# Side-chain swaps in a nanobody against a Neisseria cold-shock protein

The target is a cold-shock protein from Neisseria, and the sequence used here may cover only one domain of it. The binder is a nanobody (VHH) of 113 residues.

Target sequence: MRYYGTITRWNSKRGFGAATIEDTGQEIFLALAAFTTLTRLPAEGQHISFNITEGRRGRKEAENVCFTLDCADCFDVLVPPPKNPSPANRPSSA

Starting nanobody: DVQLQASGGGSVQAGGSLRLSCVASQNIDDDWLKGWYRQVPGSQRERVALIQNEYIHIAGSVEGRFTISRDNAKNSIYLQMNNLKPEDSAVYYCRALDDGDYWGQGTQVTVSS

Computed backbone of the complex, before any changes:
């Protein structure tokens, strides 16, 4: 099942943080390697989509994470993705 | 505007070792996401290793055999490849990501049995 959320905490020194699901407000553990394609550095406030898996200790973790601005598969959900990307930037060139 | 130059590839027999180097044309500090990827012709580029600050990730297929490291004073990223196998044969690309996304030109690794 695909979820939509926002990065609400990100520790760039350790490469971990949390995503908060829009529908429920639930926090989900988020690691840098969980991103399938890294087009930019993760930061608080970015909109993402992901699946949830359970770790061995019952902790829910994000997997197959992508930024909603970049993810073609994000349109598969019935709820449309946000229209406006994070403002700072758009480096469409390259 | 950052250029990455990858080197250190070559031909080795299975069980051998190689060390790949990637030198950036400008300063790349710990906050840059740095990595090594590899690609076999006809396949998608595969993530091999990442390093950013204290975070290190190694792909499961090479865990225990490959190590990523960096030397910020030399603007360099390294991949130590030990116990090489024929399936490790590929073109290896280094990457550095910050506000921009930069890739090296690739260096060929060929492992023969």
């Amino acid at each position: 099942m695909r979820y939509y959320g926002t990065i609400t905490r990100w520790n760039s020194k350790r490469g971990f943080g949390a995503a908060t699901i829009e529908d429920t407000g639930q926090e989900i553990f988020l690691a840098l390697a969980a991103f399938t394609t890294l087009t930019r550095l993760p930061a608080e406030g970015q909109h993402i989509s992901f699946n949830i898996t359970e770790g061995r200790r019952g902790r829910k973790e994000a997997e197959n994470v992508c930024f909603t601005l970049d993810c073609a598969d994000c349109f598969d959900v019935l709820v449309p993705p946000p229209k406006n990307p994070s403002p700072a930037n758009r480096p469409s060139s390259a | 505007d950052v250029q990455l130059q990858a080197s250190g590839g070559g031909s080795v027999q299975a069980g051998g070792s190689l060390r790949l180097s990637c030198v950036a044309s400008q300063n790349i500090d710990d906050d840059w996401l740095k990595g090594w990827y590899r690609q076999v012709p006809g396949s998608q580029r595969e993530r091999v290793a990442l390093i950013q600050n204290e975070y290190i990730h190694i792909a499961g297929s090479v865990e225990g055999r490959f190590t990523i490291s960096r030397d910020n004073a030399k603007n360099s990223i390294y991949l130590q490849m030990n116990n090489l196998k024929p399936e490790d044969s590929a073109v290896y690309y280094c990457r550095a990501l910050d506000d921009g996304d930069y890739w090296g030109q690739g260096t060929q690794v060929t492992v023969s049995s």

The site on the target comprises a loop from Ser12 to Gly15, the helical residues Leu32 and Ala33 with nearby Ala31 and Phe35, and a loop from Leu38 to Leu41. It offers hydrophobic side chains, basic residues and exposed backbone. Residues are numbered sequentially along each chain, without an antibody numbering scheme.

In the starting model, the nanobody's CDR2 lies along the Ser12 loop and the helix, while CDR1 and CDR3 meet the Leu38 loop. Its framework residue Arg47 hydrogen-bonds to the backbone of target Ala33 and Phe35. All structures and outcomes described here are computed, and none is measured. Each design makes one swap in the running best, initially the starting nanobody, and is compared with it.

## Around the target's Leu38

The first design, L97F in CDR3, ranks far lower than the starting nanobody. Binder Leu97 rests against target Leu38, Thr39, Arg40 and Leu41, whereas the phenylalanine variant cannot be placed reliably on the target. This loop may require the particular shape of leucine, which a larger, flat ring does not reproduce.

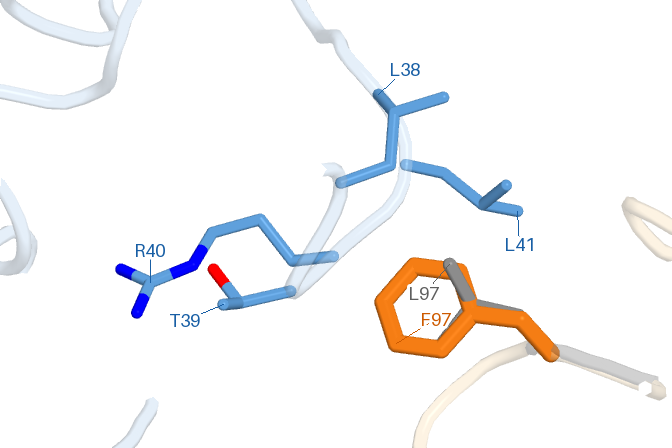
L97F is overlaid on the earlier pose beside target Leu38, Thr39, Arg40 and Leu41, with the old side chain gray, the new one orange and target residues blue. In every panel, a dashed line is a polar contact in that particular model; the text counts only contacts that most of the models share.

With L50V in CDR2, predicted binding is much weaker. Binder Leu50 only grazes target Leu38, yet shortening it to valine leaves the binding mode uncertain. So faint a contact does not explain the loss.

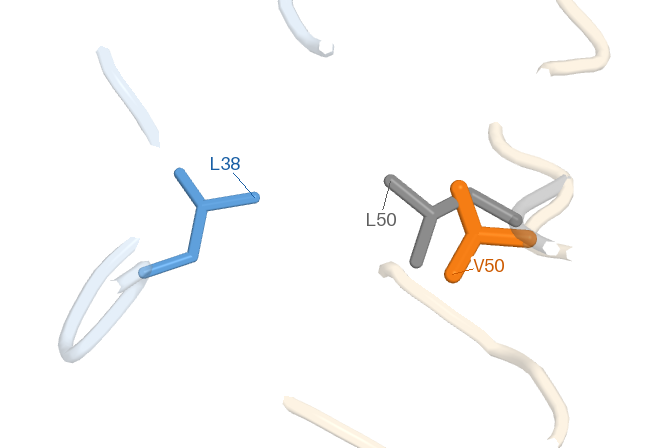
L50V is overlaid on the earlier pose near target Leu38.

The predicted effect of R95K in CDR3 is strongly negative. Binder Arg95 donates a hydrogen bond to the backbone of target Leu38. Lysine keeps the positive charge with a smaller polar tip, but in this background it yields no dependable model of the complex.

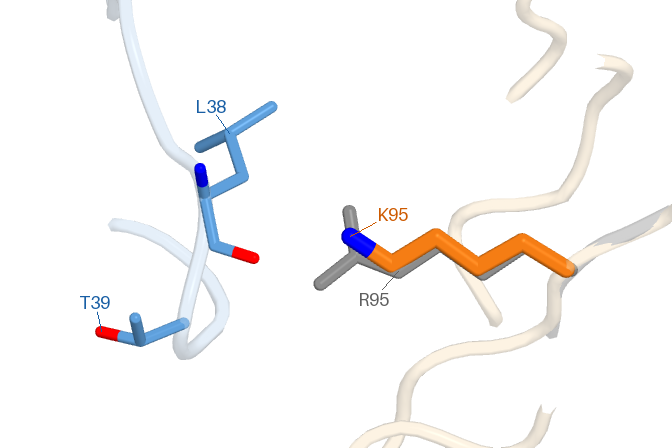
R95K is overlaid on the earlier pose beside target Leu38 and Thr39.

## CDR2 against the Ser12 loop and the helix

N53S ranks far worse than the starting nanobody. Binder Asn53 hydrogen-bonds to the backbone of target Ser12 and lies against Lys13, while the serine variant has no well-defined position on the target. Serine can also form hydrogen bonds, but may be too short to make this one.

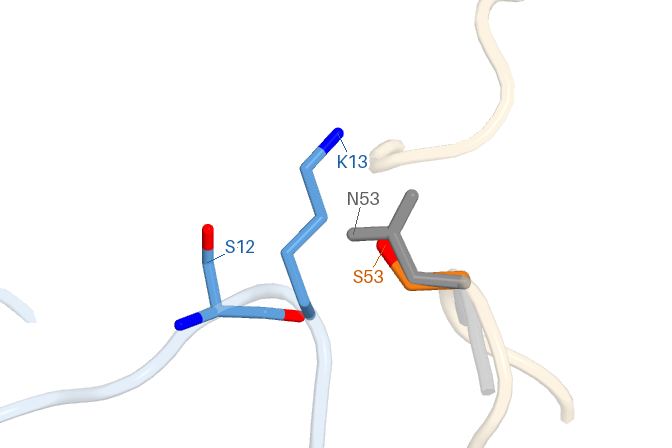
N53S is overlaid on the earlier pose beside target Ser12 and Lys13.

Q52Y ranks higher and becomes the running best. Binder Gln52 merely brushes target Ser12, Lys13, Leu32 and Leu41, whereas tyrosine settles against Ser12, Leu32 and Leu41. Its ring probably suits the two leucines better than a flexible amide does. As the pose shifts, binder Leu33 gains contact with target Leu32, binder Glu54 with target Lys13, and binder Tyr55 with target Ala33. Binder Leu97 loses its contact with target Leu41.

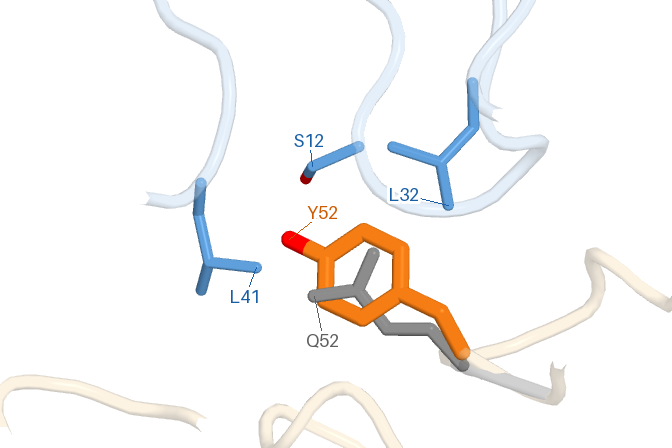
Q52Y is shown with target Ser12, Leu32 and Leu41, the old binder overlaid on the new pose.

At the same position, Y52R is predicted to destabilize the complex severely. The tyrosine's contacts with target Ser12, Leu32 and Leu41 give way to a model too uncertain to interpret. A likely reason is that arginine brings a charge to a largely nonpolar patch and lacks the ring that covers it.

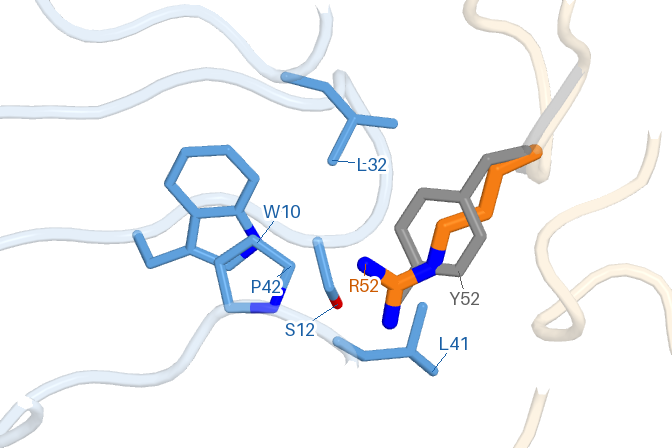
Y52R is overlaid on the earlier pose among target Trp10, Ser12, Leu32, Leu41 and Pro42.

For N53D, predicted binding is weaker than that of the running best. Aspartate stays against target Lys13 and forms a salt bridge with it, but gives up the asparagine's contact and backbone hydrogen bond with Ser12. The pose moves, separating binder Leu33 from target Leu41 and loosening binder Tyr55 against target Ala33. A carboxylate cannot donate a hydrogen bond as an amide can, and the new charge pair apparently does not compensate.

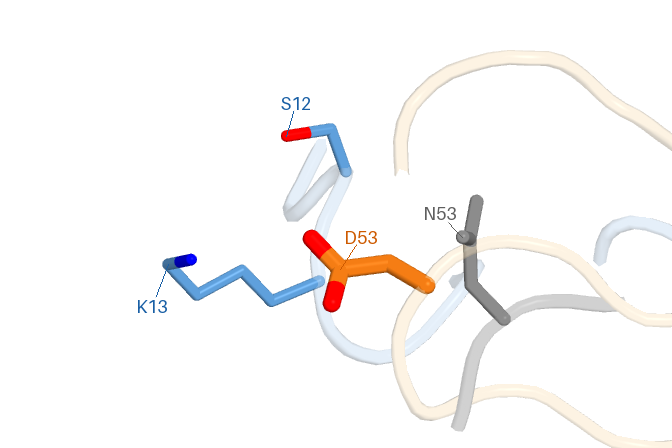
N53D is shown beside target Ser12 and Lys13.

N53Q also ranks lower. Glutamine still lies against target Ser12 and Lys13, but the hydrogen bond to the Ser12 backbone disappears, as does the contact between binder Leu33 and target Leu38. The extra methylene probably puts the amide out of position. Taken together, the swaps at position 53 suggest that both the length and the donor group of asparagine matter.

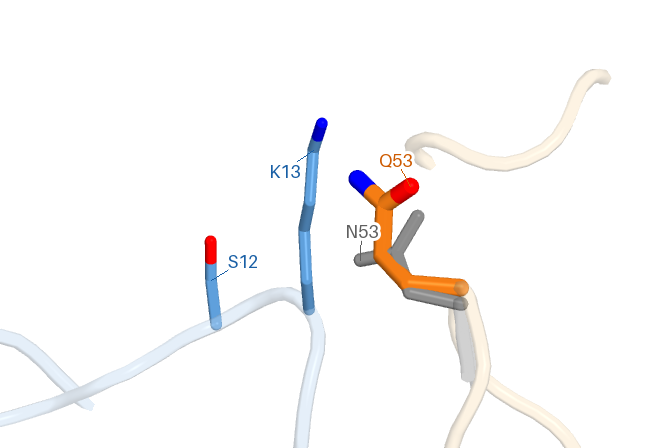
N53Q is shown beside target Ser12 and Lys13.

The predicted effect of H57L is strongly negative. Binder His57 sits against target Ala33, and with leucine in its place no trustworthy arrangement of the complex emerges. A hydrophobic residue might seem a natural partner for alanine, so the flat shape or polarity of histidine may matter in a way this contact does not reveal.

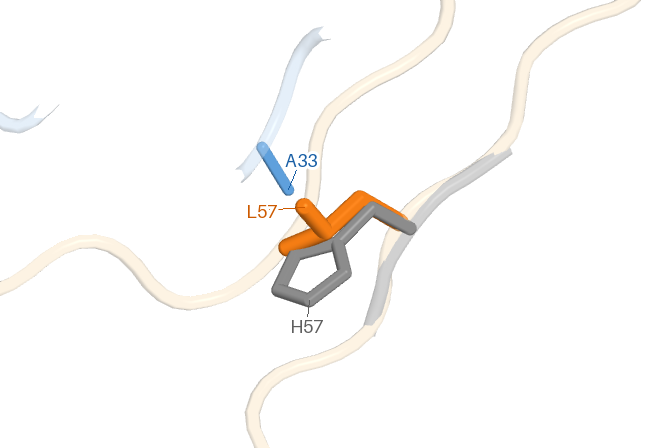
H57L is overlaid on the earlier pose near target Ala33.

## Contacts with the two target loops

R95K, now made in the Tyr52 background, ranks about level with the running best and is not carried forward. Lysine preserves the hydrogen bond to the backbone of target Leu38 and also lies against that residue. The pose shifts, and binder Leu97 regains target Leu41. The contrast with the same swap in the starting nanobody suggests that Tyr52 makes the interface more tolerant of change here.

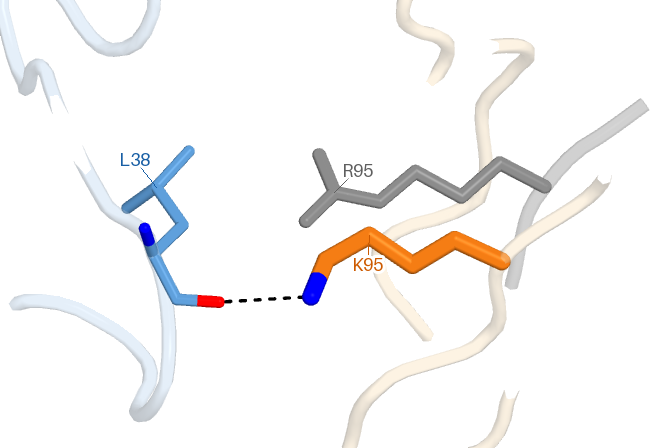
R95K is shown beside target Leu38.

Y55T in CDR2 ranks worse. Binder Tyr55 spans target Arg14, Gly15, Leu32 and Ala33 and hydrogen-bonds to the Ala33 backbone. Threonine keeps none of this and instead bonds to the backbone of Arg14. It retains a hydroxyl, but seems too short to bridge the loop and the helix.

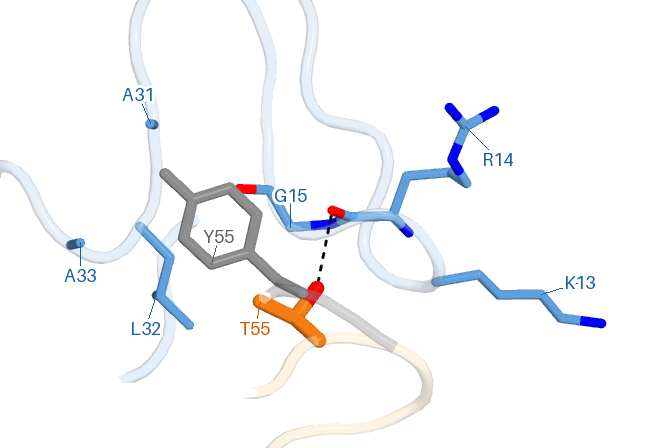
Y55T is shown with target Lys13, Arg14, Gly15, Ala31, Leu32 and Ala33.

With D98K in CDR3, predicted binding is much stronger, and this design becomes the running best. Binder Asp98 has no persistent contact with the target, and lysine only skims target Leu41 in a shifted pose. These contacts do not account for the size of the gain. Reversing the charge may alter the conformation of CDR3 or its longer-range electrostatics, but no new salt bridge to the target appears.

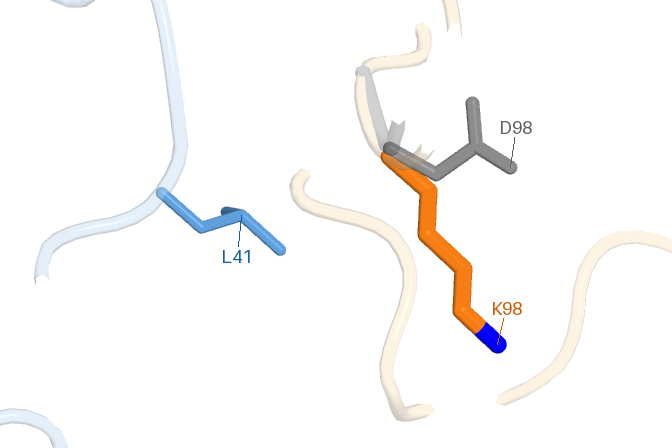
D98K is shown near target Leu41, the old binder overlaid on the new pose.

Next door, L97I ranks far lower than the new running best. Binder Leu97 contacts target Leu38, Thr39 and Arg40, whereas isoleucine loses Thr39 as the pose moves. The two side chains are equal in size and similarly hydrophobic, but isoleucine branches closer to the backbone. Together with L97F, this points to a requirement for shape beyond hydrophobicity alone.

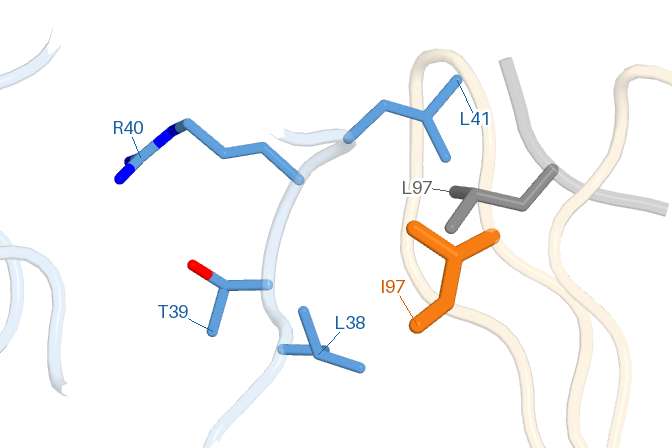
L97I is shown with target Leu38, Thr39, Arg40 and Leu41.

R95H leaves predicted binding essentially unchanged, so arginine stays. Histidine loses the hydrogen bond to the backbone of target Leu38 and makes only glancing contact there. In the shifted pose, binder Leu50 meets target Ala33 and binder Leu97 meets target Leu41. These gains may offset the missing bond, which appears dispensable in this background.

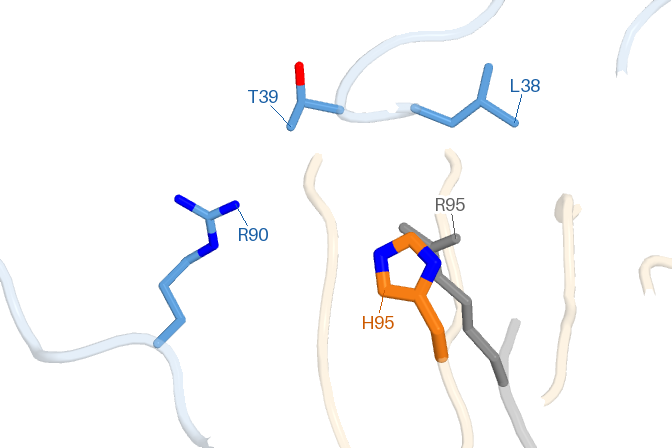
R95H is shown with target Leu38, Thr39 and Arg90.

## CDR1 and the target's leucines

L33F in CDR1 is predicted to stabilize the complex and is carried forward as the running best. Binder Leu33 contacts target Leu32, Leu38 and Leu41, and phenylalanine keeps Leu32 and Leu38 while releasing Leu41. The pose adjusts, bringing binder Leu50 against target Ala33. The broad ring may fit the remaining leucines more closely, with binder Tyr52 still covering target Leu41.

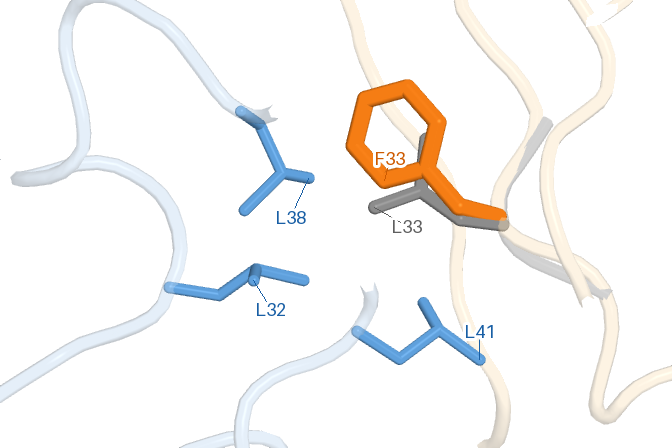
L33F is shown with target Leu32, Leu38 and Leu41.

D31A has a neutral predicted effect and is not kept. Aspartate and alanine at binder position 31 both make only marginal contact with target Leu41. The carboxylate seems to contribute little at this edge, and removing an acidic residue is evidently not enough in itself to improve the prediction.

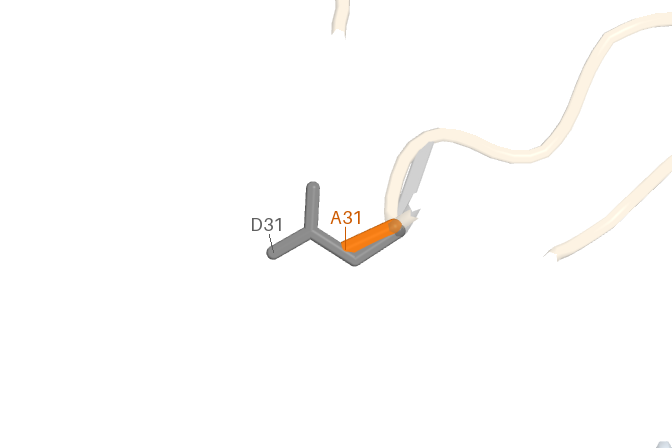
D31A is shown with the old binder overlaid on the new pose and no target residue near enough to draw.

K34L ranks worse than the running best. Neither lysine nor leucine at binder position 34 holds a lasting contact with the target, so direct interactions do not explain the result. The lysine may help to position its neighbor Phe33, or its charge may matter.

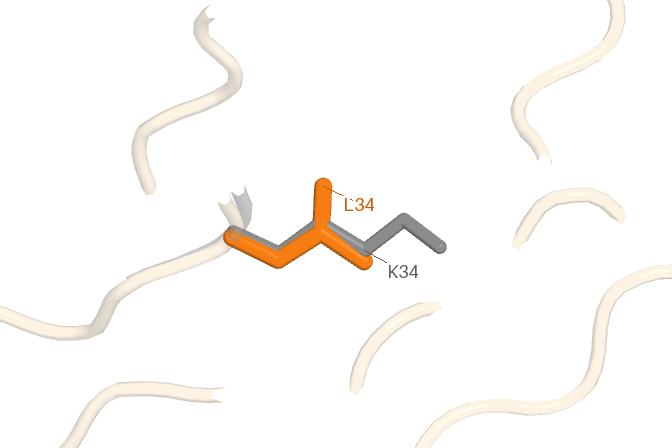
K34L is shown with no target residue near enough to draw.

## Side chains facing the target backbone

Predicted binding is far weaker with R95W. Binder Arg95 hydrogen-bonds to the backbone of target Leu38, while the tryptophan variant gives no credible bound arrangement. Since histidine loses that bond without penalty, the bulk of the rigid indole is the more plausible cause.

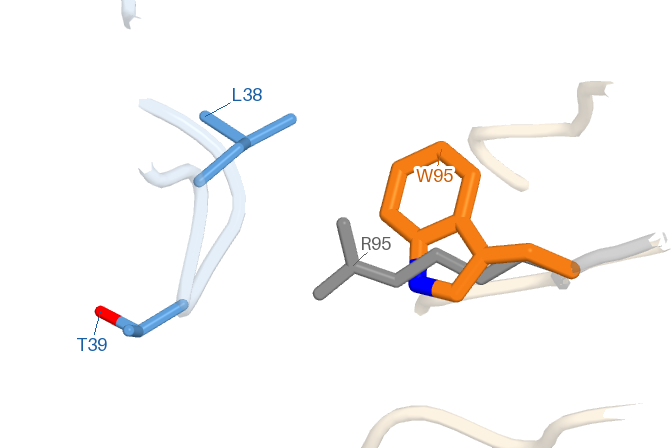
R95W is overlaid on the earlier pose beside target Leu38 and Thr39.

Y55F ranks lower, leaving the running best unchanged. Binder Tyr55 at this stage contacts target Arg14, Gly15, Ala31, Leu32 and Ala33. Phenylalanine holds on to Gly15, Leu32 and Ala33, but loses Arg14, Ala31 and the hydrogen bond to the Ala33 backbone. Only the hydroxyl is removed, so the ring alone appears insufficient. Read alongside Y55T, this suggests that the position needs a hydroxyl held at the reach of an aromatic ring.

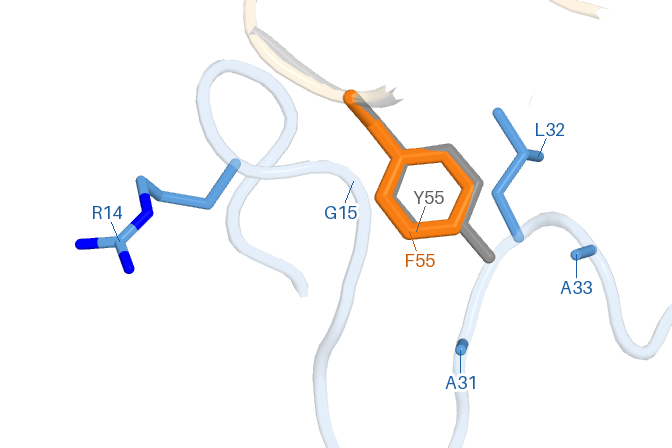
Y55F is shown with target Arg14, Gly15, Ala31, Leu32 and Ala33, the old binder overlaid on the new pose.

## The assembled interface

The best design overall is L33F+Q52Y+D98K. It ranks far higher than the starting nanobody and its interface is predicted with confidence, although whether it really binds is unknown.

Final nanobody: DVQLQASGGGSVQAGGSLRLSCVASQNIDDDWFKGWYRQVPGSQRERVALIYNEYIHIAGSVEGRFTISRDNAKNSIYLQMNNLKPEDSAVYYCRALKDGDYWGQGTQVTVSS

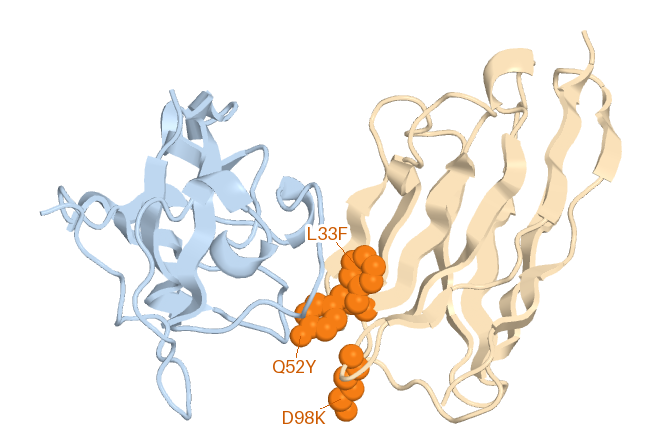
The whole final complex is shown with the target pale blue, the binder pale orange and the side chains that differ from the start as orange spheres.

## What this target wants from a binder

The predictions favor aromatic cover for the target's leucines. Binder Tyr52 lies against target Leu32 and Leu41, and binder Phe33 against target Leu32 and Leu38. Along the target's Leu38 to Arg40 stretch, they favor leucine at binder position 97 over both phenylalanine and isoleucine.

They also favor precisely placed hydrogen bonds to the target backbone, from binder Asn53 to Ser12 and from binder Tyr55 to Ala33. Binder Arg47 bonds to target Ala33 and Phe35, and the main chain of binder Glu54 bonds to that of target Lys13, though neither position is varied here. Binder His57 and Leu50, both against target Ala33, are best retained, as is binder Lys34. Lysine is strongly preferred to aspartate at binder position 98, for reasons the contacts leave open. Binder position 95 accepts arginine, lysine or histidine in the Tyr52-containing designs tested.

The predictions argue against arginine at binder position 52, tryptophan at 95, and trading the backbone hydrogen bond at 53 for a salt bridge. They also call for caution with seemingly conservative swaps, since L50V, N53Q, Y55F and L97I all weaken predicted binding.